# Designing a minibinder against a PCC domain protein

The target is a PCC domain-containing protein from Glycomycetaceae, and the sequence used here may be just one domain of it.

Target sequence: MSLDRHRRNDMLALEIRDAELLTELAEQLKEKGIDRAALSVIGGVDSFTIITMSALSAEDRNEYAYDQPAELTGTGELVDGELHVHVSCGLEGGKARVGHLKEAHVRTWFAKVHVTPL

Starting binder, a helical miniprotein of 91 residues: SLRRIRIKLDEAEEQLNVKLENAEIKLRRLQAALAGELPDEFFKMLMNKNGEIPTPEELIAKIAETKAEMTEVKAKQAVVKILQEIVEALS

Predicted complex (target, then binder):
């Protein structure tokens, strides 16, 4: 009998404040014993860094650091304790920047992460 | 190939555009702080490493540094633009 059946319906809502989003999220998930999950993120961040693929090769990456506030939304996963989150960040003037999230600093507002353990 | 060079130039252009955008926002914040018009939440972003609000002299120096950075980025943007034009002419 699998012990995991009683956990597949336990959805969590985590809150992140005054921290780097991915570092704090990873810490909270570890504290709750979660090592595999689906994630949905919504929040306000004061700065963020994203990674995109180069048009020359999917294996080559470009990194862009934005020192400006953003409306962040994202989806992601936790697999073997590693976070992978893809984001869309709304900037001043209604511009959007999208990519693989490397880091985001939550200071002024907060972020909410809805976690579905798998 | 010219396509590979074009793509690398476009990527360099975007990197420089982001750098300039960050510097322009930083300059706007520093100028607002010097004028006494910066909201409190943004003052925390400008505090020095001792947790103190920068003096007017420190703000003026950082403004000058930021303007110099912007000038350097704009010079690099001009070079990338010239190279893009050369690649287009060779296509």
């Amino acid at each position: 009998m699998s012990l995991d059946r009683h956990r597949r319906n336990d959805m969590l809502a985590l809150e992140i404040r005054d921290a780097e989003l991915l570092t704090e999220l990873a810490e909270q998930l570890k504290e709750k014993g979660i090592d595999r999950a689906a994630l949905s993120v919504i929040g306000g961040v004061d700065s963020f860094t994203i990674i995109t693929m180069s048009a020359l090769s999917a294996e080559d990456r470009n990194e862009y650091a934005y020192d400006q506030p953003a409306e962040l939304t994202g989806t992601g996963e936790l697999v073997d304790g590693e976070l992978h989150v893809h984001v869309s960040c709304g900037l001043e003037g209604g511009k959007a920047r999208v990519g693989h999230l490397k880091e985001a600093h939550v200071r002024t507002w907060f972020a909410k992460v809805h976690v579905t353990p798998l | 190939s010219l396509r590979r060079i074009r793509i690398k130039l476009d990527e360099a252009e975007e990197q420089l555009n982001v750098k300039l955008e960050n510097a322009e926002i930083k300059l706007r914040r520093l100028q607002a702080a010097l004028a006494g018009e910066l909201p409190d939440e943004f003052f925390k972003m400008l505090m020095n490493k001792n947790g103190e609000i920068p003096t007017p002299e420190e703000l003026i120096a950082k403004i000058a540094e930021t303007k110099a950075e912007m000038t350097e980025v704009k010079a690099k943007q001009a070079v990338v633009k010239i190279l893009q034009e050369i690649v287009e002419a060779l296509s």

The site centres on the target's stretch from Asn62 to Pro69, mixing aromatic and polar side chains, with Leu56, Glu92 and Lys95 also within reach. The binder's first helix lies along it. Every structure and outcome here is computed, and none comes from a binding experiment.

Each candidate carries one or more swaps in the binder and is compared with the baseline, the best design so far.

## Arg4Phe and Glu41Met

What happens when Arg4Phe and Glu41Met replace charged side chains with hydrophobic ones?

Prediction: The modelled interaction is essentially unchanged. Phe4 rests against the target's Leu56, as arginine does. Glu41, in helix 2, only grazes the target's Thr108, and methionine finds no lasting partner. Small gains elsewhere bring no net benefit, so the baseline stays.

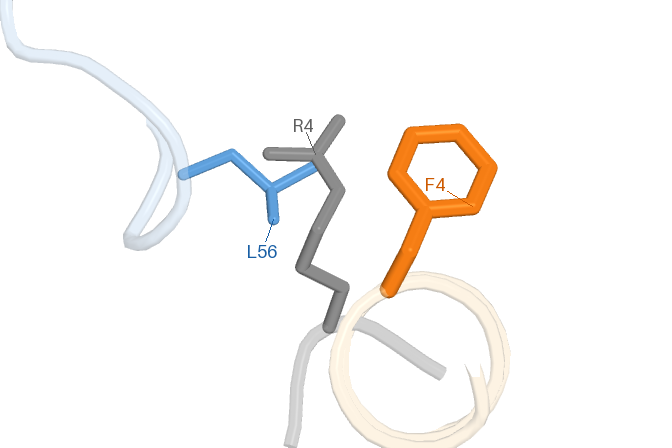
Arg4Phe beside Leu56, with the old side chain gray, the new one orange and target residues blue. These views use one predicted model apiece and draw its polar contacts as dashes; the text goes by what most predictions agree on, which may be fewer bonds.

## Glu21Asp

Does it matter if Glu21Asp shortens an acid in helix 1?

Prediction: Predicted affinity stays about level. Aspartate loses the hydrogen bond to the target's Gln68 but keeps the salt bridge with its Lys95, suggesting that charge matters more than reach. The baseline retains glutamate.

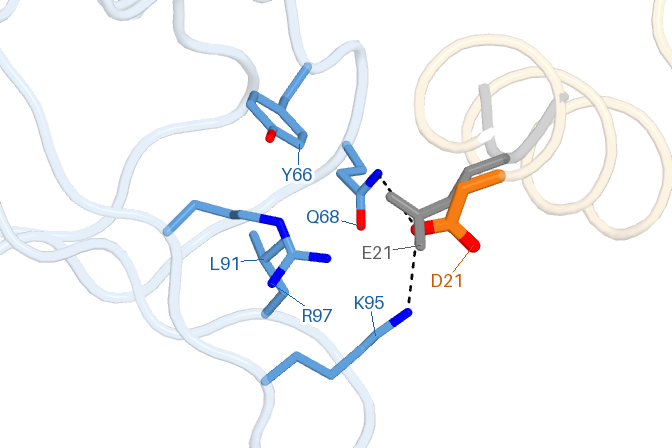
Glu21Asp with target Tyr66, Gln68, Leu91, Lys95 and Arg97.

## Arg29Tyr, Glu41Gln and Met45Trp

How do Arg29Tyr, Glu41Gln and Met45Trp fare together?

Prediction: The modelled interaction gets stronger. Met45 only brushes the target, whereas the broad tryptophan ring lies against target Asp46, Asp67, Gln68 and Pro69 and hydrogen-bonds to the Asp46 backbone. Gln41 bonds through its own backbone to target Thr108, while Tyr29 gives up arginine's faint contacts. A better-seated helix 2 is a plausible explanation, though no swap is isolated. All three enter the baseline.

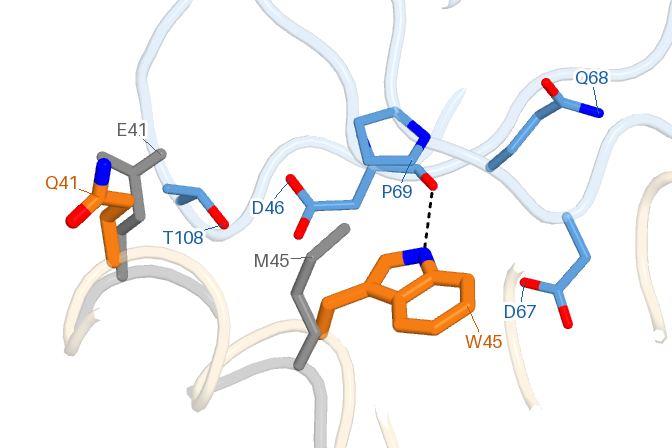
Met45Trp and Glu41Gln near target Asp46, Asp67, Gln68, Pro69 and Thr108, with the old binder overlaid on the new pose.

## Ile7Leu and Lys44Glu

What follows from pairing Ile7Leu in helix 1 with Lys44Glu in helix 2?

Prediction: The pair is predicted to destabilize the complex, and the binder cannot be placed reliably. In the baseline, Ile7 touches the target's Ala55 and Leu56, while Lys44 hydrogen-bonds to its Arg107 backbone and leans on Thr108. Charge reversal is the more drastic change, but this candidate cannot separate the two. Neither is kept.

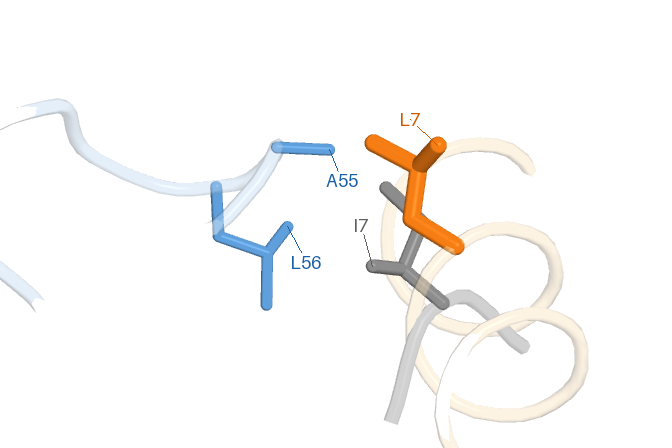
Ile7Leu beside target Ala55 and Leu56.

## Glu14Ile and Val18Ile

What do Glu14Ile and Val18Ile do along helix 1?

Prediction: Predicted affinity is higher. Ile14 keeps glutamate's contact with the target's Tyr64, and Ile18 spans Tyr64 and Tyr66, where valine reaches only Tyr66. Hydrophobic side chains probably suit these aromatic rings. The binder's Glu11 also trades its bonds to target Ser54 and Ala55 for one to Tyr64. Both swaps are carried forward.

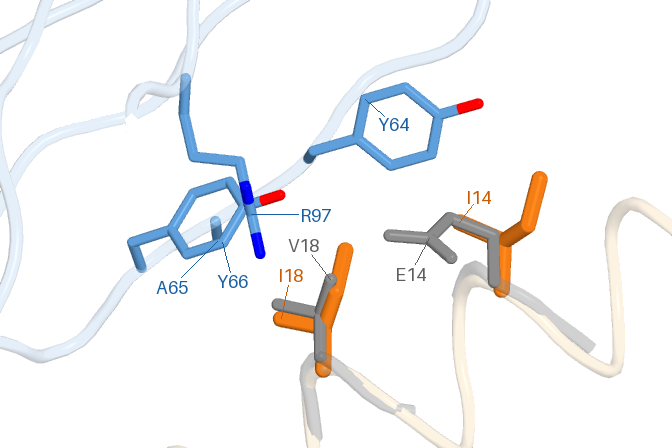
Val18Ile and Glu14Ile with target Tyr64, Ala65, Tyr66 and Arg97.

## Glu11Arg and Glu21Asn

Suppose Glu11Arg reverses one charge while Glu21Asn removes another: what then?

Prediction: The predicted effect is strongly negative, with no trustworthy bound arrangement. Baseline Glu11 hydrogen-bonds to the target's Asn62 and Tyr64, and Glu21 engages its Gln68 and Lys95. Arginine is a poor substitute for a hydrogen-bond acceptor, and asparagine cannot form a salt bridge. Either could be responsible, and both are dropped.

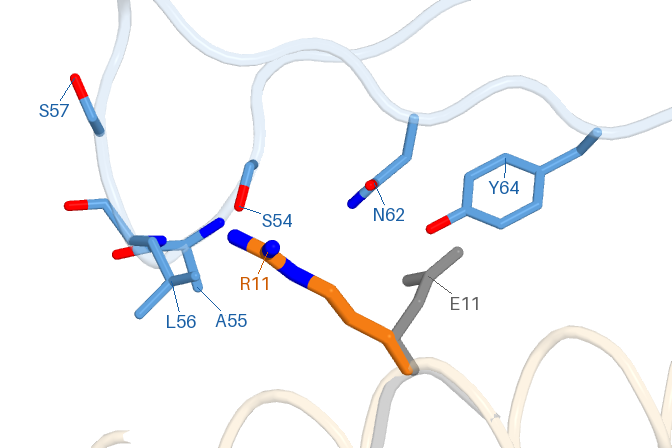
Glu11Arg overlaid on the earlier design's pose, near target Ser54, Ala55, Leu56, Ser57, Asn62 and Tyr64.

## Arg28Met

How does the complex respond to Arg28Met, late in helix 1?

Prediction: The modelled interaction gets weaker. Arginine forms a salt bridge with the target's Glu92, which neutral methionine merely skims. The binder's Ile25 now contacts Glu92, but apparently cannot make up for the lost charge pair. Arg28 stays.

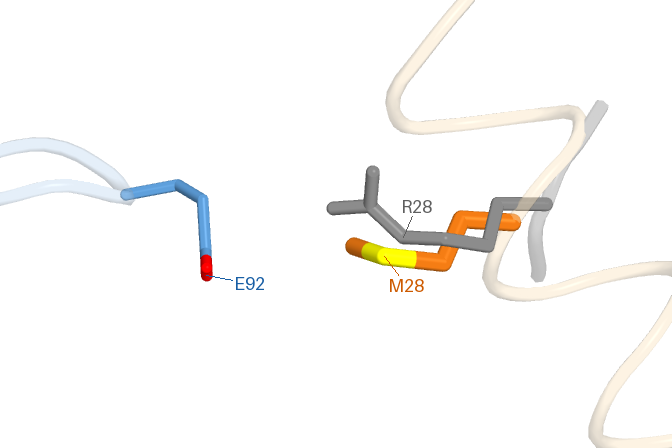
Arg28Met facing target Glu92.

## Ile25Thr

What comes of Ile25Thr, which brings in a smaller, more polar side chain?

Prediction: This swap is predicted to stabilize the complex. Both residues sit against the target's Gln68, but the binder's Tyr29 now reaches target Pro69, and its Lys44 settles against target Thr108. Less bulk may let the neighbours fit better. Thr25 joins the baseline.

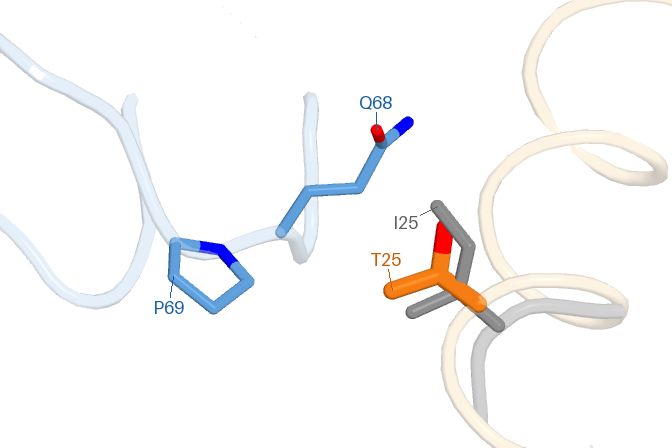
Ile25Thr beside target Gln68 and Pro69.

## Ile7Leu

What does Ile7Leu do by itself?

Prediction: The predicted effect is positive. Leucine keeps the contact with the target's Leu56 but loses Ala55, and the binder's Lys44 loses a backbone bond to target Arg107, so the contacts do not explain the gain. The result does cast suspicion on Lys44Glu in the earlier pair, although the baseline has since changed. Leu7 is adopted.

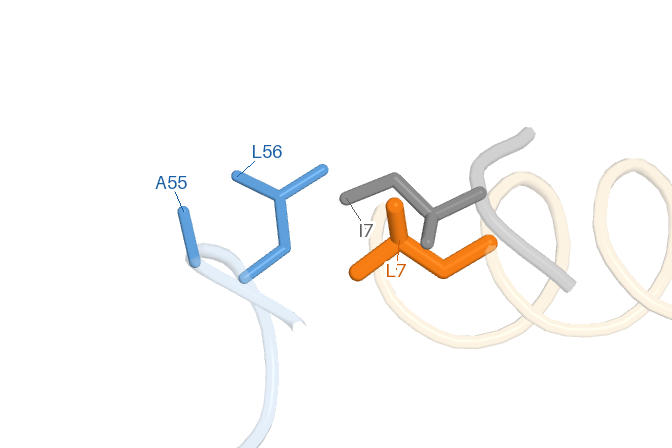
Ile7Leu with target Ala55 and Leu56.

## Gln15His, Glu21Asn and Asn22Gln

Where do three polar swaps, Gln15His, Glu21Asn and Asn22Gln, leave the binder?

Prediction: Predicted affinity is far lower, and the binder's placement becomes uncertain. In the baseline, Gln15 hydrogen-bonds to the target's Glu63 backbone, Asn22 bonds to its Ala65 and Asp67 backbone, and Glu21 pairs with its Lys95 and Arg97. Such interactions depend on length, direction and charge, so similar residues may not reproduce them. No single swap can be blamed, and none is kept.

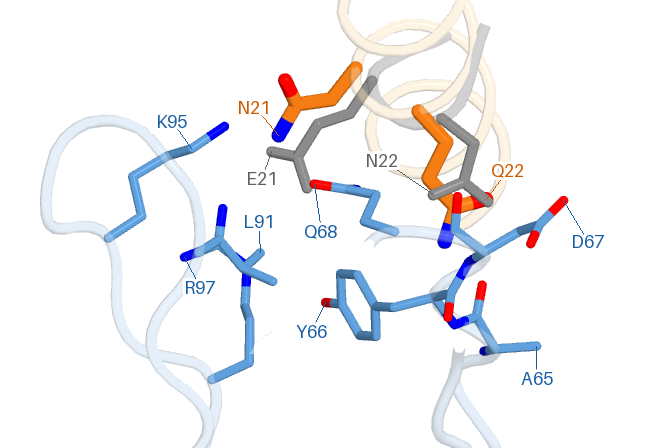
Glu21Asn and Asn22Gln overlaid on the earlier design's pose, near target Ala65 to Gln68, Leu91, Lys95 and Arg97.

## Phe43Asn and Glu69Lys

What about Phe43Asn in helix 2 with Glu69Lys in helix 3?

Prediction: The modelled interaction strengthens. Neither position makes steady contact with the target before or after, so the effect is presumably indirect. The binder's Lys26 gains a salt bridge with target Asp67, Gln41 bonds to target Trp109, and Lys44 regains its backbone bond to target Arg107. Meanwhile, the binder's Tyr29 and Asn48 lose contacts. Both swaps pass into the baseline.

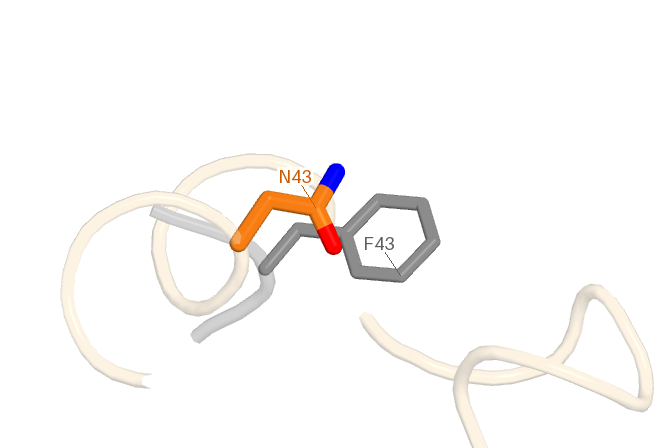
Phe43Asn, with no target residue close enough to be drawn.

## Lys44Ile

How does Lys44Ile play out in helix 2?

Prediction: It is predicted to destabilize the complex severely, leaving no dependable bound structure. Lysine forms a salt bridge with the target's Asp18, hydrogen-bonds with Arg107, and lies along Arg107 and Thr108. Isoleucine, like the glutamate tried earlier, lacks that reach and positive charge, which likely explains the loss. Lys44 remains.

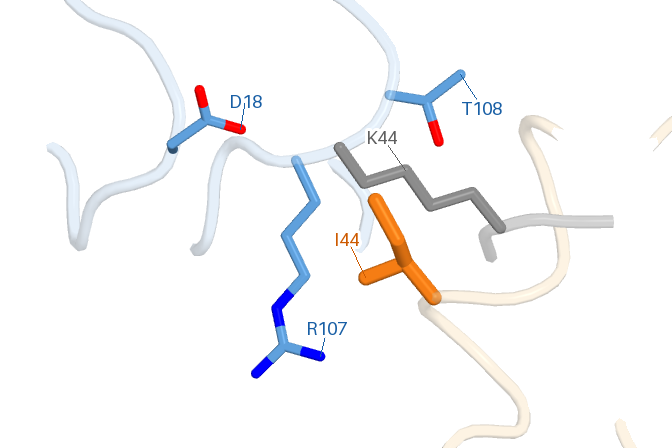
Lys44Ile near target Asp18, Arg107 and Thr108.

## Glu11Lys

What is the effect of reversing a charge with Glu11Lys?

Prediction: Predicted affinity is lower. Lysine forms a salt bridge with the target's Asp60 and a hydrogen bond with its Asn62, but abandons glutamate's hydrogen bond and packing with Tyr64. The new partners seem to be worth less than the old one, and the baseline stands.

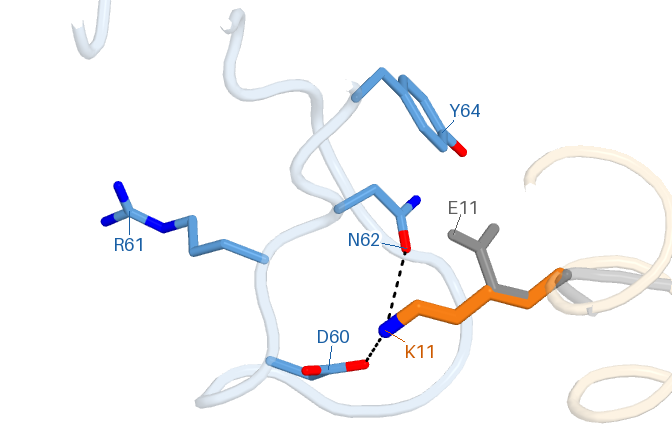
Glu11Lys with target Asp60, Arg61, Asn62 and Tyr64.

## Asn22Arg

What changes when Asn22Arg puts a long, basic side chain in helix 1?

Prediction: The modelled interaction gets much weaker, with no clear placement for the binder. Asparagine's compact amide bonds to the target's Ala65 and Asp67 backbone and to Gln68, while nestling against Tyr66. Arginine probably cannot match that close geometry, even with acidic Asp67 nearby. Asn22 is retained.

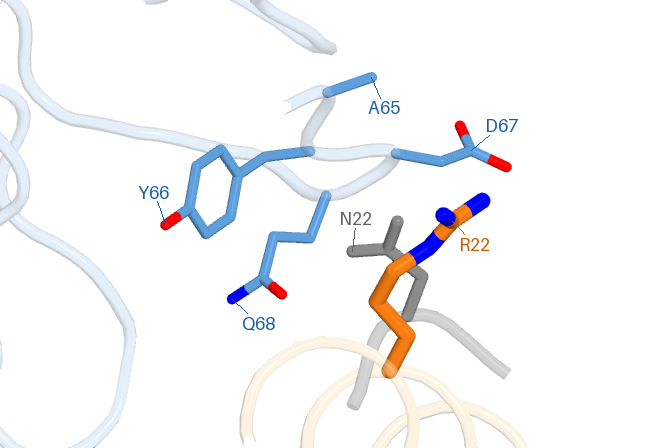
Asn22Arg beside target Ala65, Tyr66, Asp67 and Gln68.

## Glu11Met

How does a hydrophobic residue fare in Glu11Met?

Prediction: The predicted effect is sharply negative, and the model cannot settle on a bound arrangement. Methionine could in principle lie against the target's Tyr64, but it is a poor hydrogen-bond acceptor. Lysine also loses that bond, though its alternative polar partners may cushion the fall. Glu11 stays.

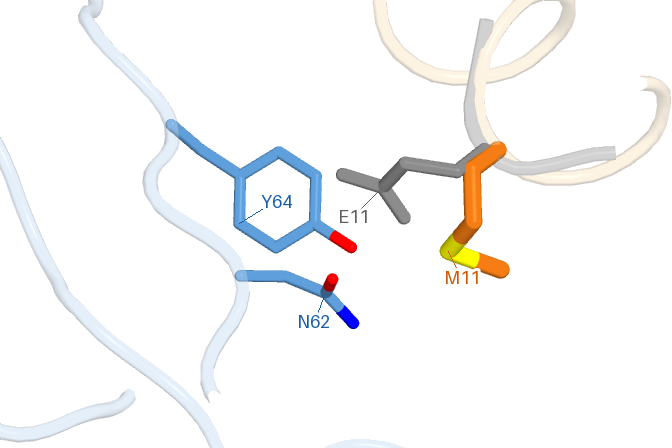
Glu11Met near target Asn62 and Tyr64.

## Leu7Phe, Glu11Gln and Asn22Thr

What results from combining Leu7Phe, Glu11Gln and Asn22Thr?

Prediction: Predicted affinity is much lower, again without a reliable complex. Phenylalanine adds bulk where leucine meets the target's Leu56, glutamine removes the charge facing its Tyr64, and threonine lacks the amide that bonds to its backbone. Earlier candidates make positions 11 and 22 the likelier causes, but these swaps are not separated. The baseline is unchanged.

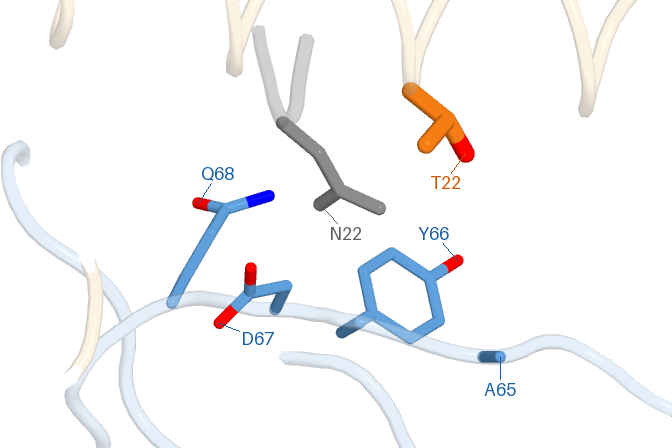
Asn22Thr overlaid on the earlier design's pose, near target Ala65, Tyr66, Asp67 and Gln68.

## The resulting design

The best design is the baseline reached with Phe43Asn and Glu69Lys, which also carries Ile7Leu, Glu14Ile, Val18Ile, Ile25Thr, Arg29Tyr, Glu41Gln and Met45Trp. Its predicted affinity is far higher than the starting binder's, and its interface is modelled with confidence.

Final sequence: SLRRIRLKLDEAEIQLNIKLENAETKLRYLQAALAGELPDQFNKWLMNKNGEIPTPEELIAKIAETKAKMTEVKAKQAVVKILQEIVEALS

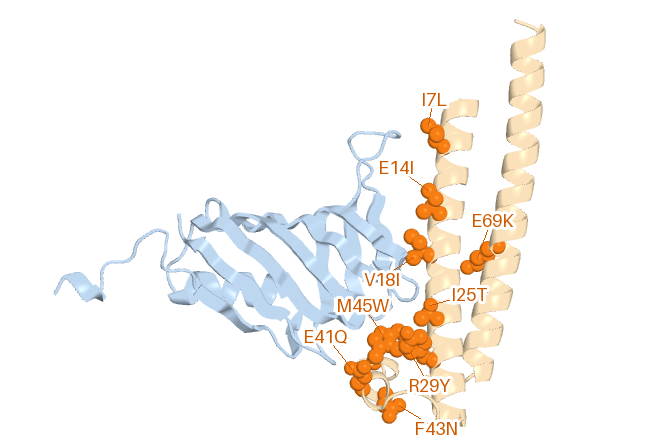
The whole final complex, with the target pale blue, the binder pale orange and side chains that differ from the start as orange spheres.

## What this target wants from a binder

Along helix 1, the predictions favor hydrophobic contacts set among precisely placed polar groups. The binder's Leu7 meets target Leu56, and Ile14 and Ile18, tested together, cover target Tyr64 and Tyr66. Position 11 does best as glutamate, bonded to Tyr64, and position 22 as asparagine, bonded to the target backbone. Gln15 also bonds to that backbone, though it is never varied alone. An acid at 21 faces target Lys95, small threonine at 25 suits target Gln68, and arginine at 28 pairs with target Glu92.

On helix 2, they favor lysine at 44, reaching target Asp18 and Arg107. Trp45, against target Asp46 and Pro69, and Gln41 are supported as part of a group with Tyr29.

The predictions argue against replacing Glu11, Arg28 or Lys44 with hydrophobic residues, reversing the charge at 11, or putting a long, basic side chain at 22.